# Substitutions in a minibinder against a Macrosiphini MADF domain protein

The surface this binder covers is a helical face, rich in lysine and arginine but with nonpolar patches, flanked by proline-containing loops. It belongs to a MADF domain-containing protein from Macrosiphini, and the sequence here may be just one domain of it.

Target: MEWSQDKTLQLIESYRLHPVLWNCQLSEYKLREKRHDAWNEIANSLNVEKDEVERKIKNLTSHFARESKRVREEKIANTKSGSGASTYEGKWFAFKSMEFLLDRNKPRTTVNTEHPPNFFVPLWENY

Starting minibinder, 65 residues: SDEDDDEDDFQDMLNISIYSAQLALADPGIDEEYKRYIRRQLRYFKRLRKLRRKRKKLRKKLKNQ

Predicted starting complex, target first:
């Protein structure tokens, strides 16, 4: 299947609205039925097969990881040089739409020292 | 195989978490208590990434034998 930019952005927005698929801080994250339902909802809303939706999200996530690496490297370089502010504007059209994956690392105001927040365990570790 | 695909997905999500932490540390306006928390989490993530990469390499070697 060929994914247009518009359909790709629709997929990303639908994925964002189903945090059970990417937010490991949710109690529902560990529930296979809730994740299965979320994938089916996305597939049905886009009129695309579930396996193809999962495949596309996997590819987008891999691409976003590479772009996030570039953004990190540019920000570190600008901080060291002290030369005027330089904003990385990723040339990848989907970057801004995927930025919500970066926000899941932010801690609450009070840090629990008994164990780290479990927000860094990916959805796929237990398959 | 499905196991290799699952490991690649885990590596991608782990890398995103590492880059997010590094970006937060590069922000000059964040609170020092927040920085200490993020540095601790970043050490944990980097250790986990190293172990998962080593495990992936061993699994690939065993498959090729």
């Amino acid at each position: 299947m060929e994914w247009s930019q518009d359909k790709t952005l629709q997929l990303i927005e639908s994925y964002r609205l189903h945090p059970v698929l990417w937010n490991c801080q949710l109690s529902e994250y560990k529930l296979r039925e809730k994740r299965h339902d979320a994938w089916n909802e996305i597939a049905n809303s886009l009129n695309v097969e579930k396996d193809e939706v999962e495949r596309k999200i996997k590819n987008l996530t891999s691409h976003f990881a590479r772009e996030s690496k570039r953004v990190r490297e540019e920000k570190i370089a600008n901080t060291k040089s002290g030369s005027g502010a330089s904003t990385y504007e990723g040339k990848w059209f989907a970057f801004k739409s995927m930025e919500f994956l970066l926000d899941r690392n932010k801690p609450r105001t009070t840090v629990n020292t008994e164990h780290p927040p479990n927000f860094f365990v990916p959805l796929w570790e237990n398959y | 195989s499905d196991e290799d695909d699952d490991e690649d997905d885990f590596q991608d999500m782990l890398n995103i978490s590492i880059y997010s932490a590094q970006l937060a540390l590069a922000d000059p306006g964040i609170d020092e208590e927040y920085k200490r928390y993020i540095r601790r989490q970043l050490r944990y993530f980097k250790r986990l990434r190293k172990l998962r990469r080593k495990r992936k390499k061993l699994r690939k070697k065993l498959k090729n034998q």

Binder helix 1 runs along that face from target K58 to K75, while helix 2 reaches the loops at target P107 and P117. All structures and binding outcomes here are computed, not measured. Each mutant is built on the best design so far, the baseline, and compared with it.

## 1. F10L and Y37F

The F10L/Y37F mutant is predicted to bind about as well as the baseline. Binder position 10, in helix 1, loses its packing on target P122, while position 37, in helix 2, moves from target P117 to P116. The separate effects are unknown, and neither substitution is kept.

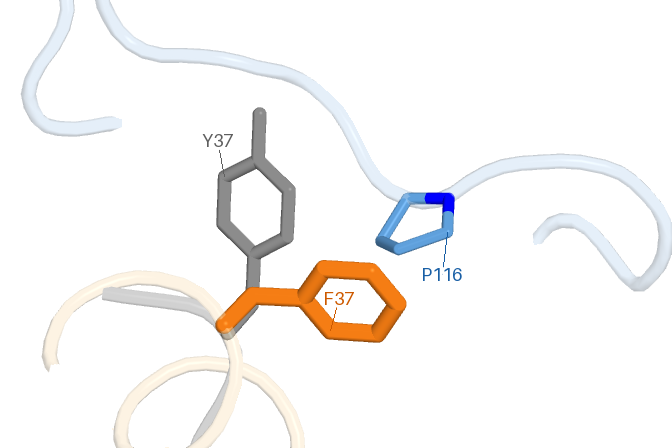
Y37F near target P116, with the old binder laid onto the new pose (old side chain gray, new one orange, target residues blue). Each close-up shows one of several predicted models, with close polar atoms joined by dashes; the discussion ignores those that don't recur across predictions.

## 2. Y19I

With Y19I, predicted binding rises. Both side chains rest on target S68, K69 and R72, so the contacts offer no clear reason. A compact aliphatic group may fit the nonpolar stems of lysine and arginine better than a ring does here. Y19I joins the baseline.

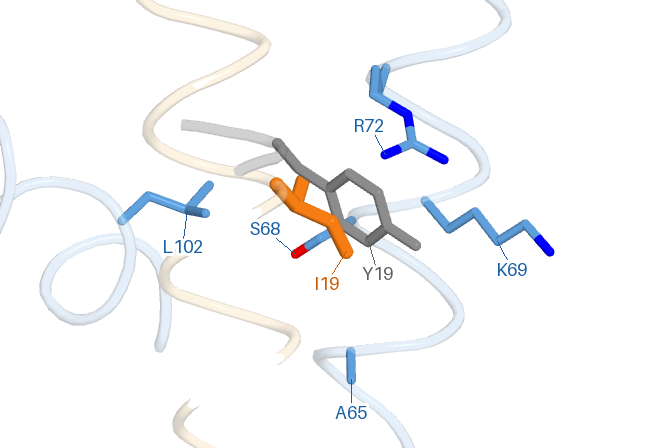
Y19I among target S68, K69 and R72.

## 3. D9N

The modelled interface after D9N is plausibly more stable. Position 9 still lies against target K58, which gains a salt bridge with binder D6. Removing a charge from this very acidic stretch of helix 1 may let a neighbour pair with the lysine. D9N is carried forward.

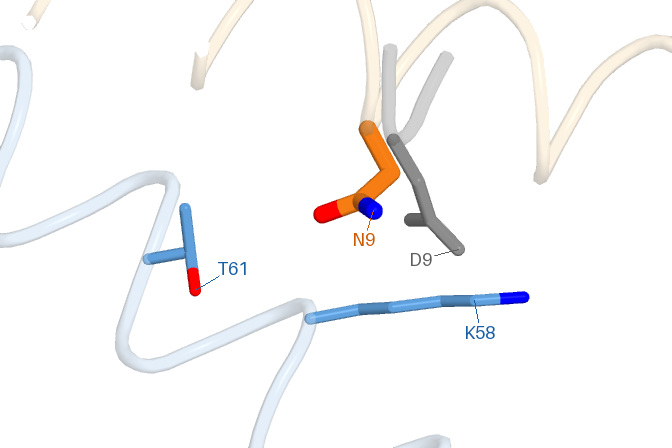
D9N beside target K58 and T61.

## 4. D12L and M13N

Our model estimates that D12L with M13N boosts binding. Binder L12 covers target T61 as well as S62. Binder N13 gives up methionine's contact with T61, stays on target W22 and hydrogen bonds to target Y15. The pose shifts, and binder D6 trades target K58 for R35. Either the packing or the new bond could be responsible, and both substitutions are kept.

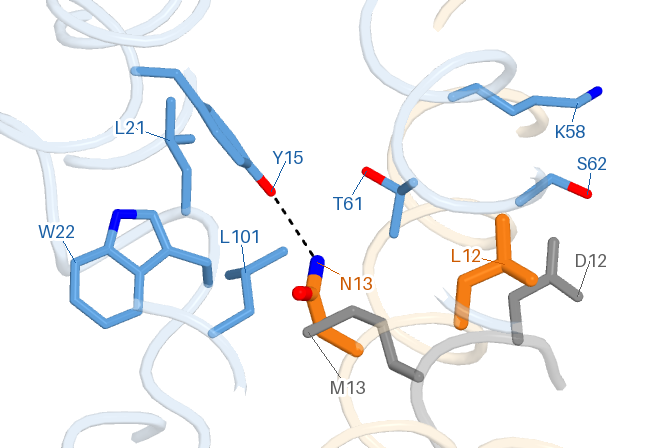
D12L and M13N with target Y15, W22, T61 and S62.

## 5. N9D

Set against the baseline, N9D is a far weaker predicted binder. In the current pose, binder N9 hydrogen bonds to target Y15 and T61, whereas aspartate only grazes target K58 and the binder shifts. The site probably needs the neutral amide, which can donate hydrogen bonds as well as accept them. N9 stays.

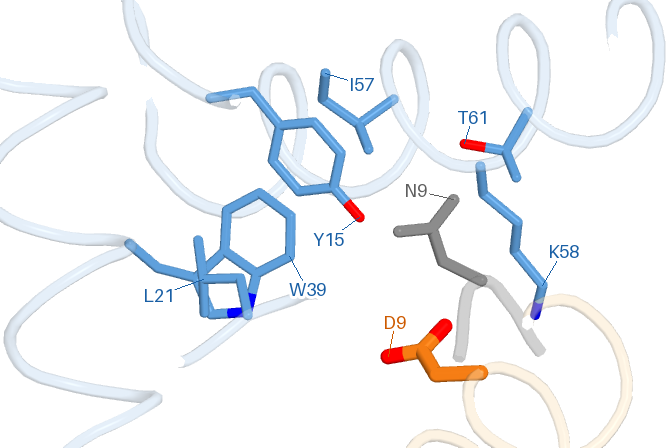
N9D near target Y15, K58 and T61.

## 6. N13W

Given N13W, computed binding drops sharply. Asparagine bonds to target Y15 and sits against W22, but with tryptophan the model cannot place the binder reliably. The rigid indole is probably too large for a site that has accommodated methionine and asparagine. The baseline keeps N13.

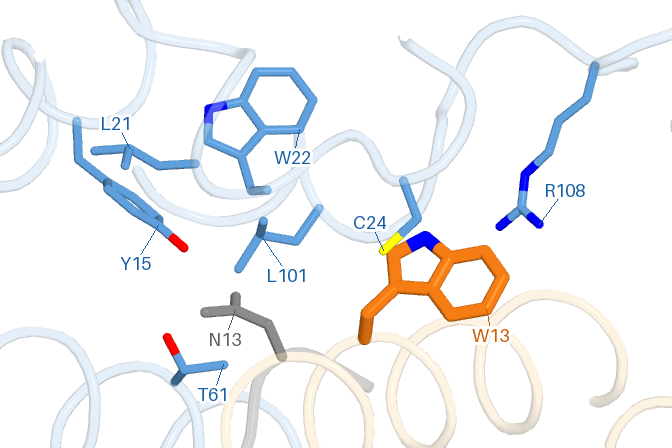
N13W with target Y15, W22 and T61.

## 7. F45L

After F45L, the predicted interface is plausibly less stable. Binder F45, in helix 2, lies on target loop residues C24 and Q25, while leucine meets target F120 in a shifted pose. The flat ring may hold that first loop better, and F45 is retained.

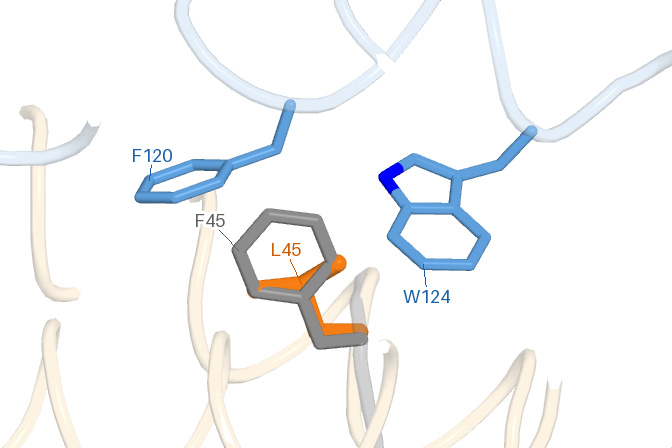
F45L near target F120 and W124, with the old binder laid onto the new pose.

## 8. Q41W

The model estimates that Q41W greatly diminishes binding. Binder Q41, in helix 2, only brushes target Q25, and the mutant has no dependable pose. A light contact does not necessarily mean there is room for a bulky ring. The substitution is dropped.

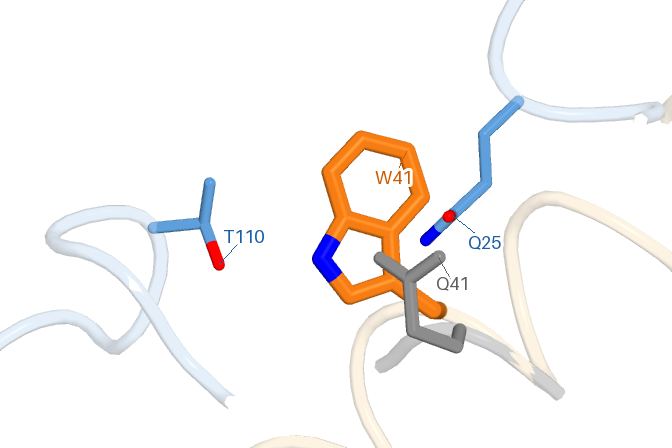
Q41W near target Q25 and T110, with the mutant laid onto the earlier design's pose.

## 9. R40Q

The R40Q mutant is expected to bind more weakly than the baseline. Neither side chain at this helix 2 position holds a lasting target contact, so local contacts do not explain the result. The pose shifts, and binder D6 loses a hydrogen bond to target W39. R40 stays.

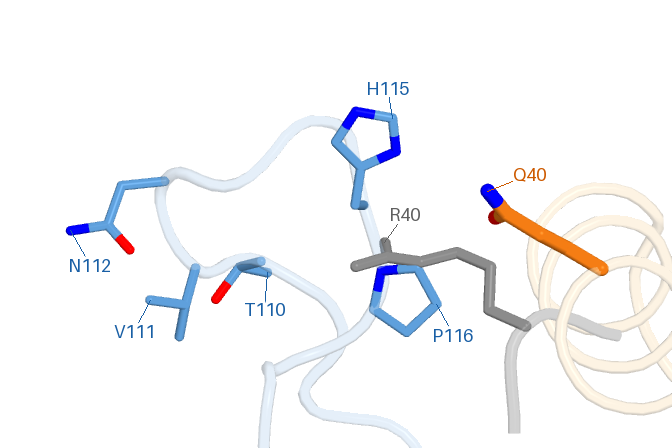
R40Q with target T110, N112 and H115.

## 10. A26S

Predicted binding falls with A26S. Both residues touch target K75, but serine is more polar and less favorable in a helix, so alanine's methyl may be the better partner for the lysine stem. The baseline is unchanged.

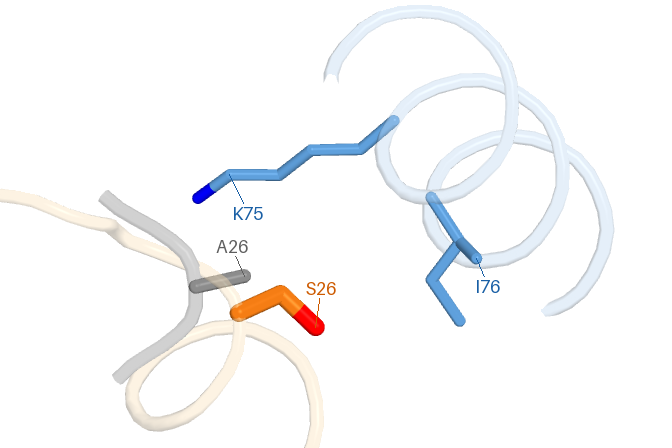
A26S beside target K75 and I76.

## 11. L14R

The computed interface after L14R is plausibly as stable as before. Leucine's packing on target C24 gives way to a hydrogen bond with the backbone of target N126. The pose shifts, and binder D5 and D6 lose their links to target K58 and W39, respectively. Gains and losses may cancel, and L14 stays.

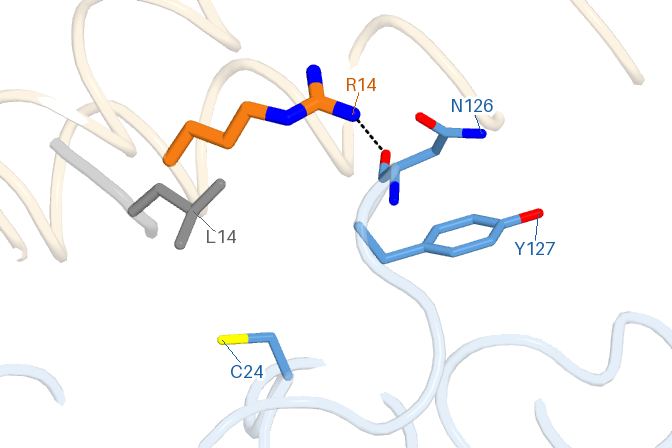
L14R with target C24, N126 and Y127.

## 12. L23W

By our model's estimate, L23W diminishes binding. Binder L23 nestles among target V71, R72, K75 and L102, with a backbone hydrogen bond to K75. Tryptophan reaches target S68 and F95 but loses K75, and the pose moves, suggesting that the added bulk displaces helix 1. It is not kept.

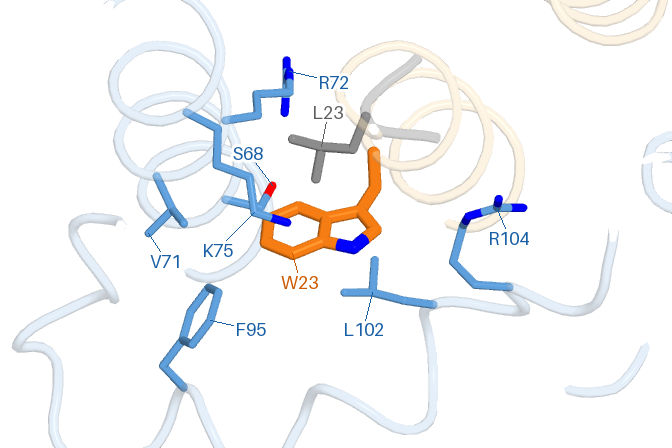
L23W among target V71, K75, F95 and L102.

## 13. Y34L

Compared with the baseline, Y34L is a much weaker binder in the prediction. Both residues contact target P107 from helix 2, although the pose shifts. Aromatic rings stack well on proline, and leucine has neither the ring nor the hydroxyl, which may explain the cost. Y34 remains.

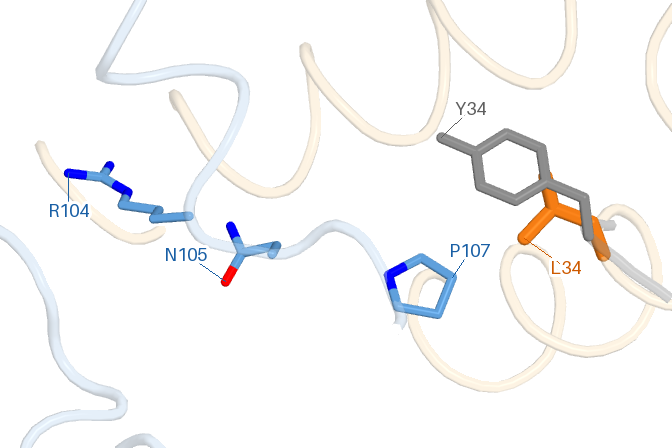
Y34L beside target R104, N105 and P107.

## 14. L23D

With L23D, modelled binding drops steeply. Of leucine's partners on the target, aspartate keeps only L102, and the binder adopts a different pose. Target R72 and K75 are positive, but they seem to offer this position their hydrocarbon stems, a poor setting for a carboxylate. L23 stays.

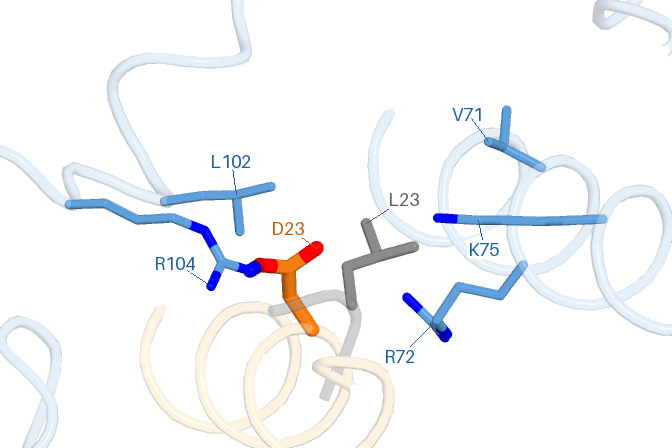
L23D with target V71, R72, K75 and L102.

## 15. A24F

The modelled interface after A24F is plausibly far less stable. Binder A24 has no persistent target contact. Phenylalanine presses on target N105, K106 and P107 and the pose shifts, so the ring may be wedging against the loop that binder Y34 uses. Alanine is retained.

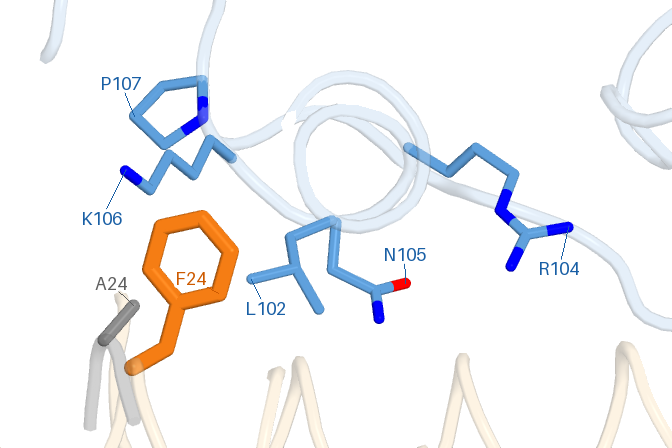
A24F against target N105, K106 and P107.

## 16. F10N

Our model estimates that F10N severely reduces binding. In this baseline, binder F10 leans on target R35, and with asparagine no reliable pose emerges. A short polar group probably cannot replace that packing. The substitution is discarded.

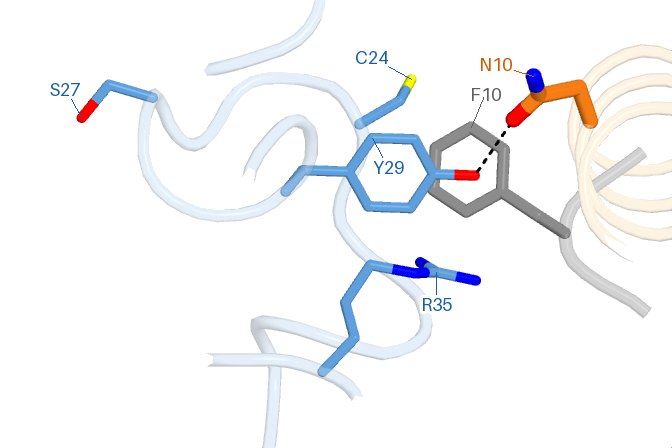
F10N near target Y29 and R35.

## 17. F10M

The F10M mutant is a stronger predicted binder than the baseline. Methionine keeps target R35 and adds packing and a backbone hydrogen bond with target Y29, while binder D2 and D5 gain contacts with target D51 and E54. A flexible nonpolar chain may fit here more easily than a ring. F10M enters the baseline.

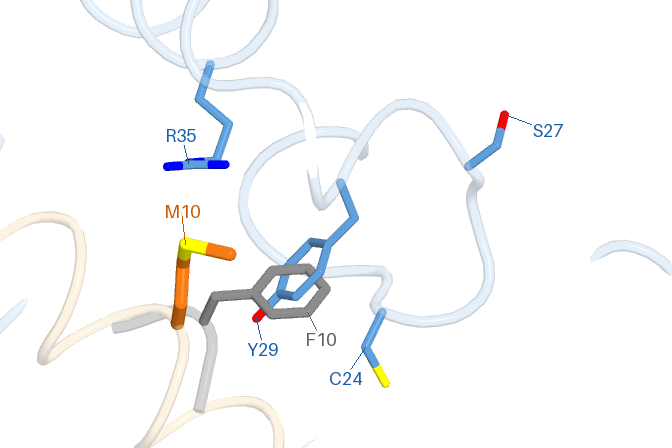
F10M near target Y29 and R35.

## 18. S17V

Given S17V, expected binding falls a long way. Binder S17 hydrogen bonds to target R104, whereas valine only skims target C24, R104 and N105 in a shifted pose. Losing the hydroxyl and adding a branched side chain may both contribute. S17 stays.

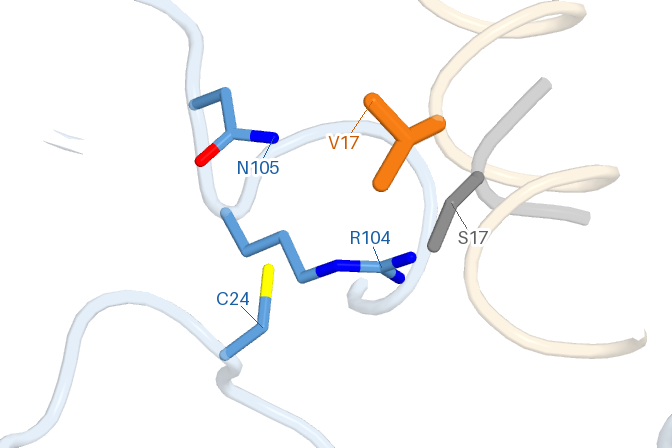
S17V with target C24, R104 and N105.

## What this target wants from a binder

The best design carries D9N, F10M, D12L, M13N and Y19I, and is predicted to bind far better than the start, with a confidently modelled interface.

Best design: SDEDDDEDNMQLNLNISIISAQLALADPGIDEEYKRYIRRQLRYFKRLRKLRRKRKKLRKKLKNQ

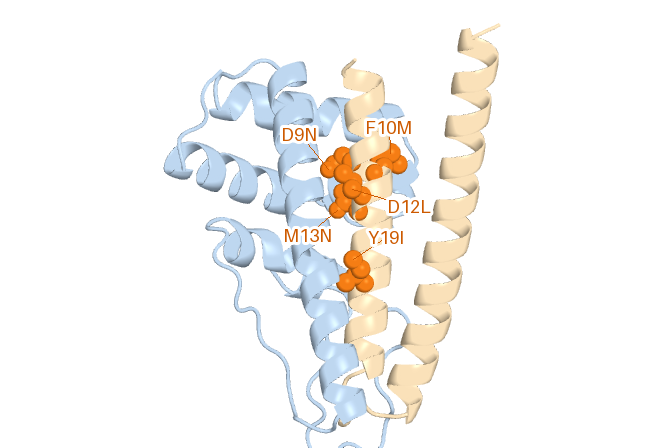
The whole final complex, with the target pale blue, the binder pale orange and side chains that differ from the start as orange spheres.

The predictions favor a helix 1 whose chemistry changes along its length. At its acidic start, binder D2, E3, D5 and D6 pair with target K50, R32, K58 and R35, respectively. Next come neutral amides at binder 9 and 13, both bonding to target Y15, with flexible nonpolar methionine at 10 and leucine at 12, although the benefit at 12 and 13 is seen only as a pair. Further along, the model prefers serine at binder 17 for target R104, aliphatic side chains at binder 19 and 23 around target R72, and alanine at binder 24 and 26. Binder I16, S20 and Q22 also sit in the interface but are untested.

On helix 2, the predictions favor aromatic rings against the target's loops: binder Y34 on target P107, and binder F45 on target C24 and Q25. They also prefer arginine to glutamine at binder 40, for no evident reason.

They argue against large rings at binder 13, 23, 24 and 41, a short polar residue at 10, and valine at 17. They also disfavor aspartate at 9 and 23, however inviting the nearby positive charges look.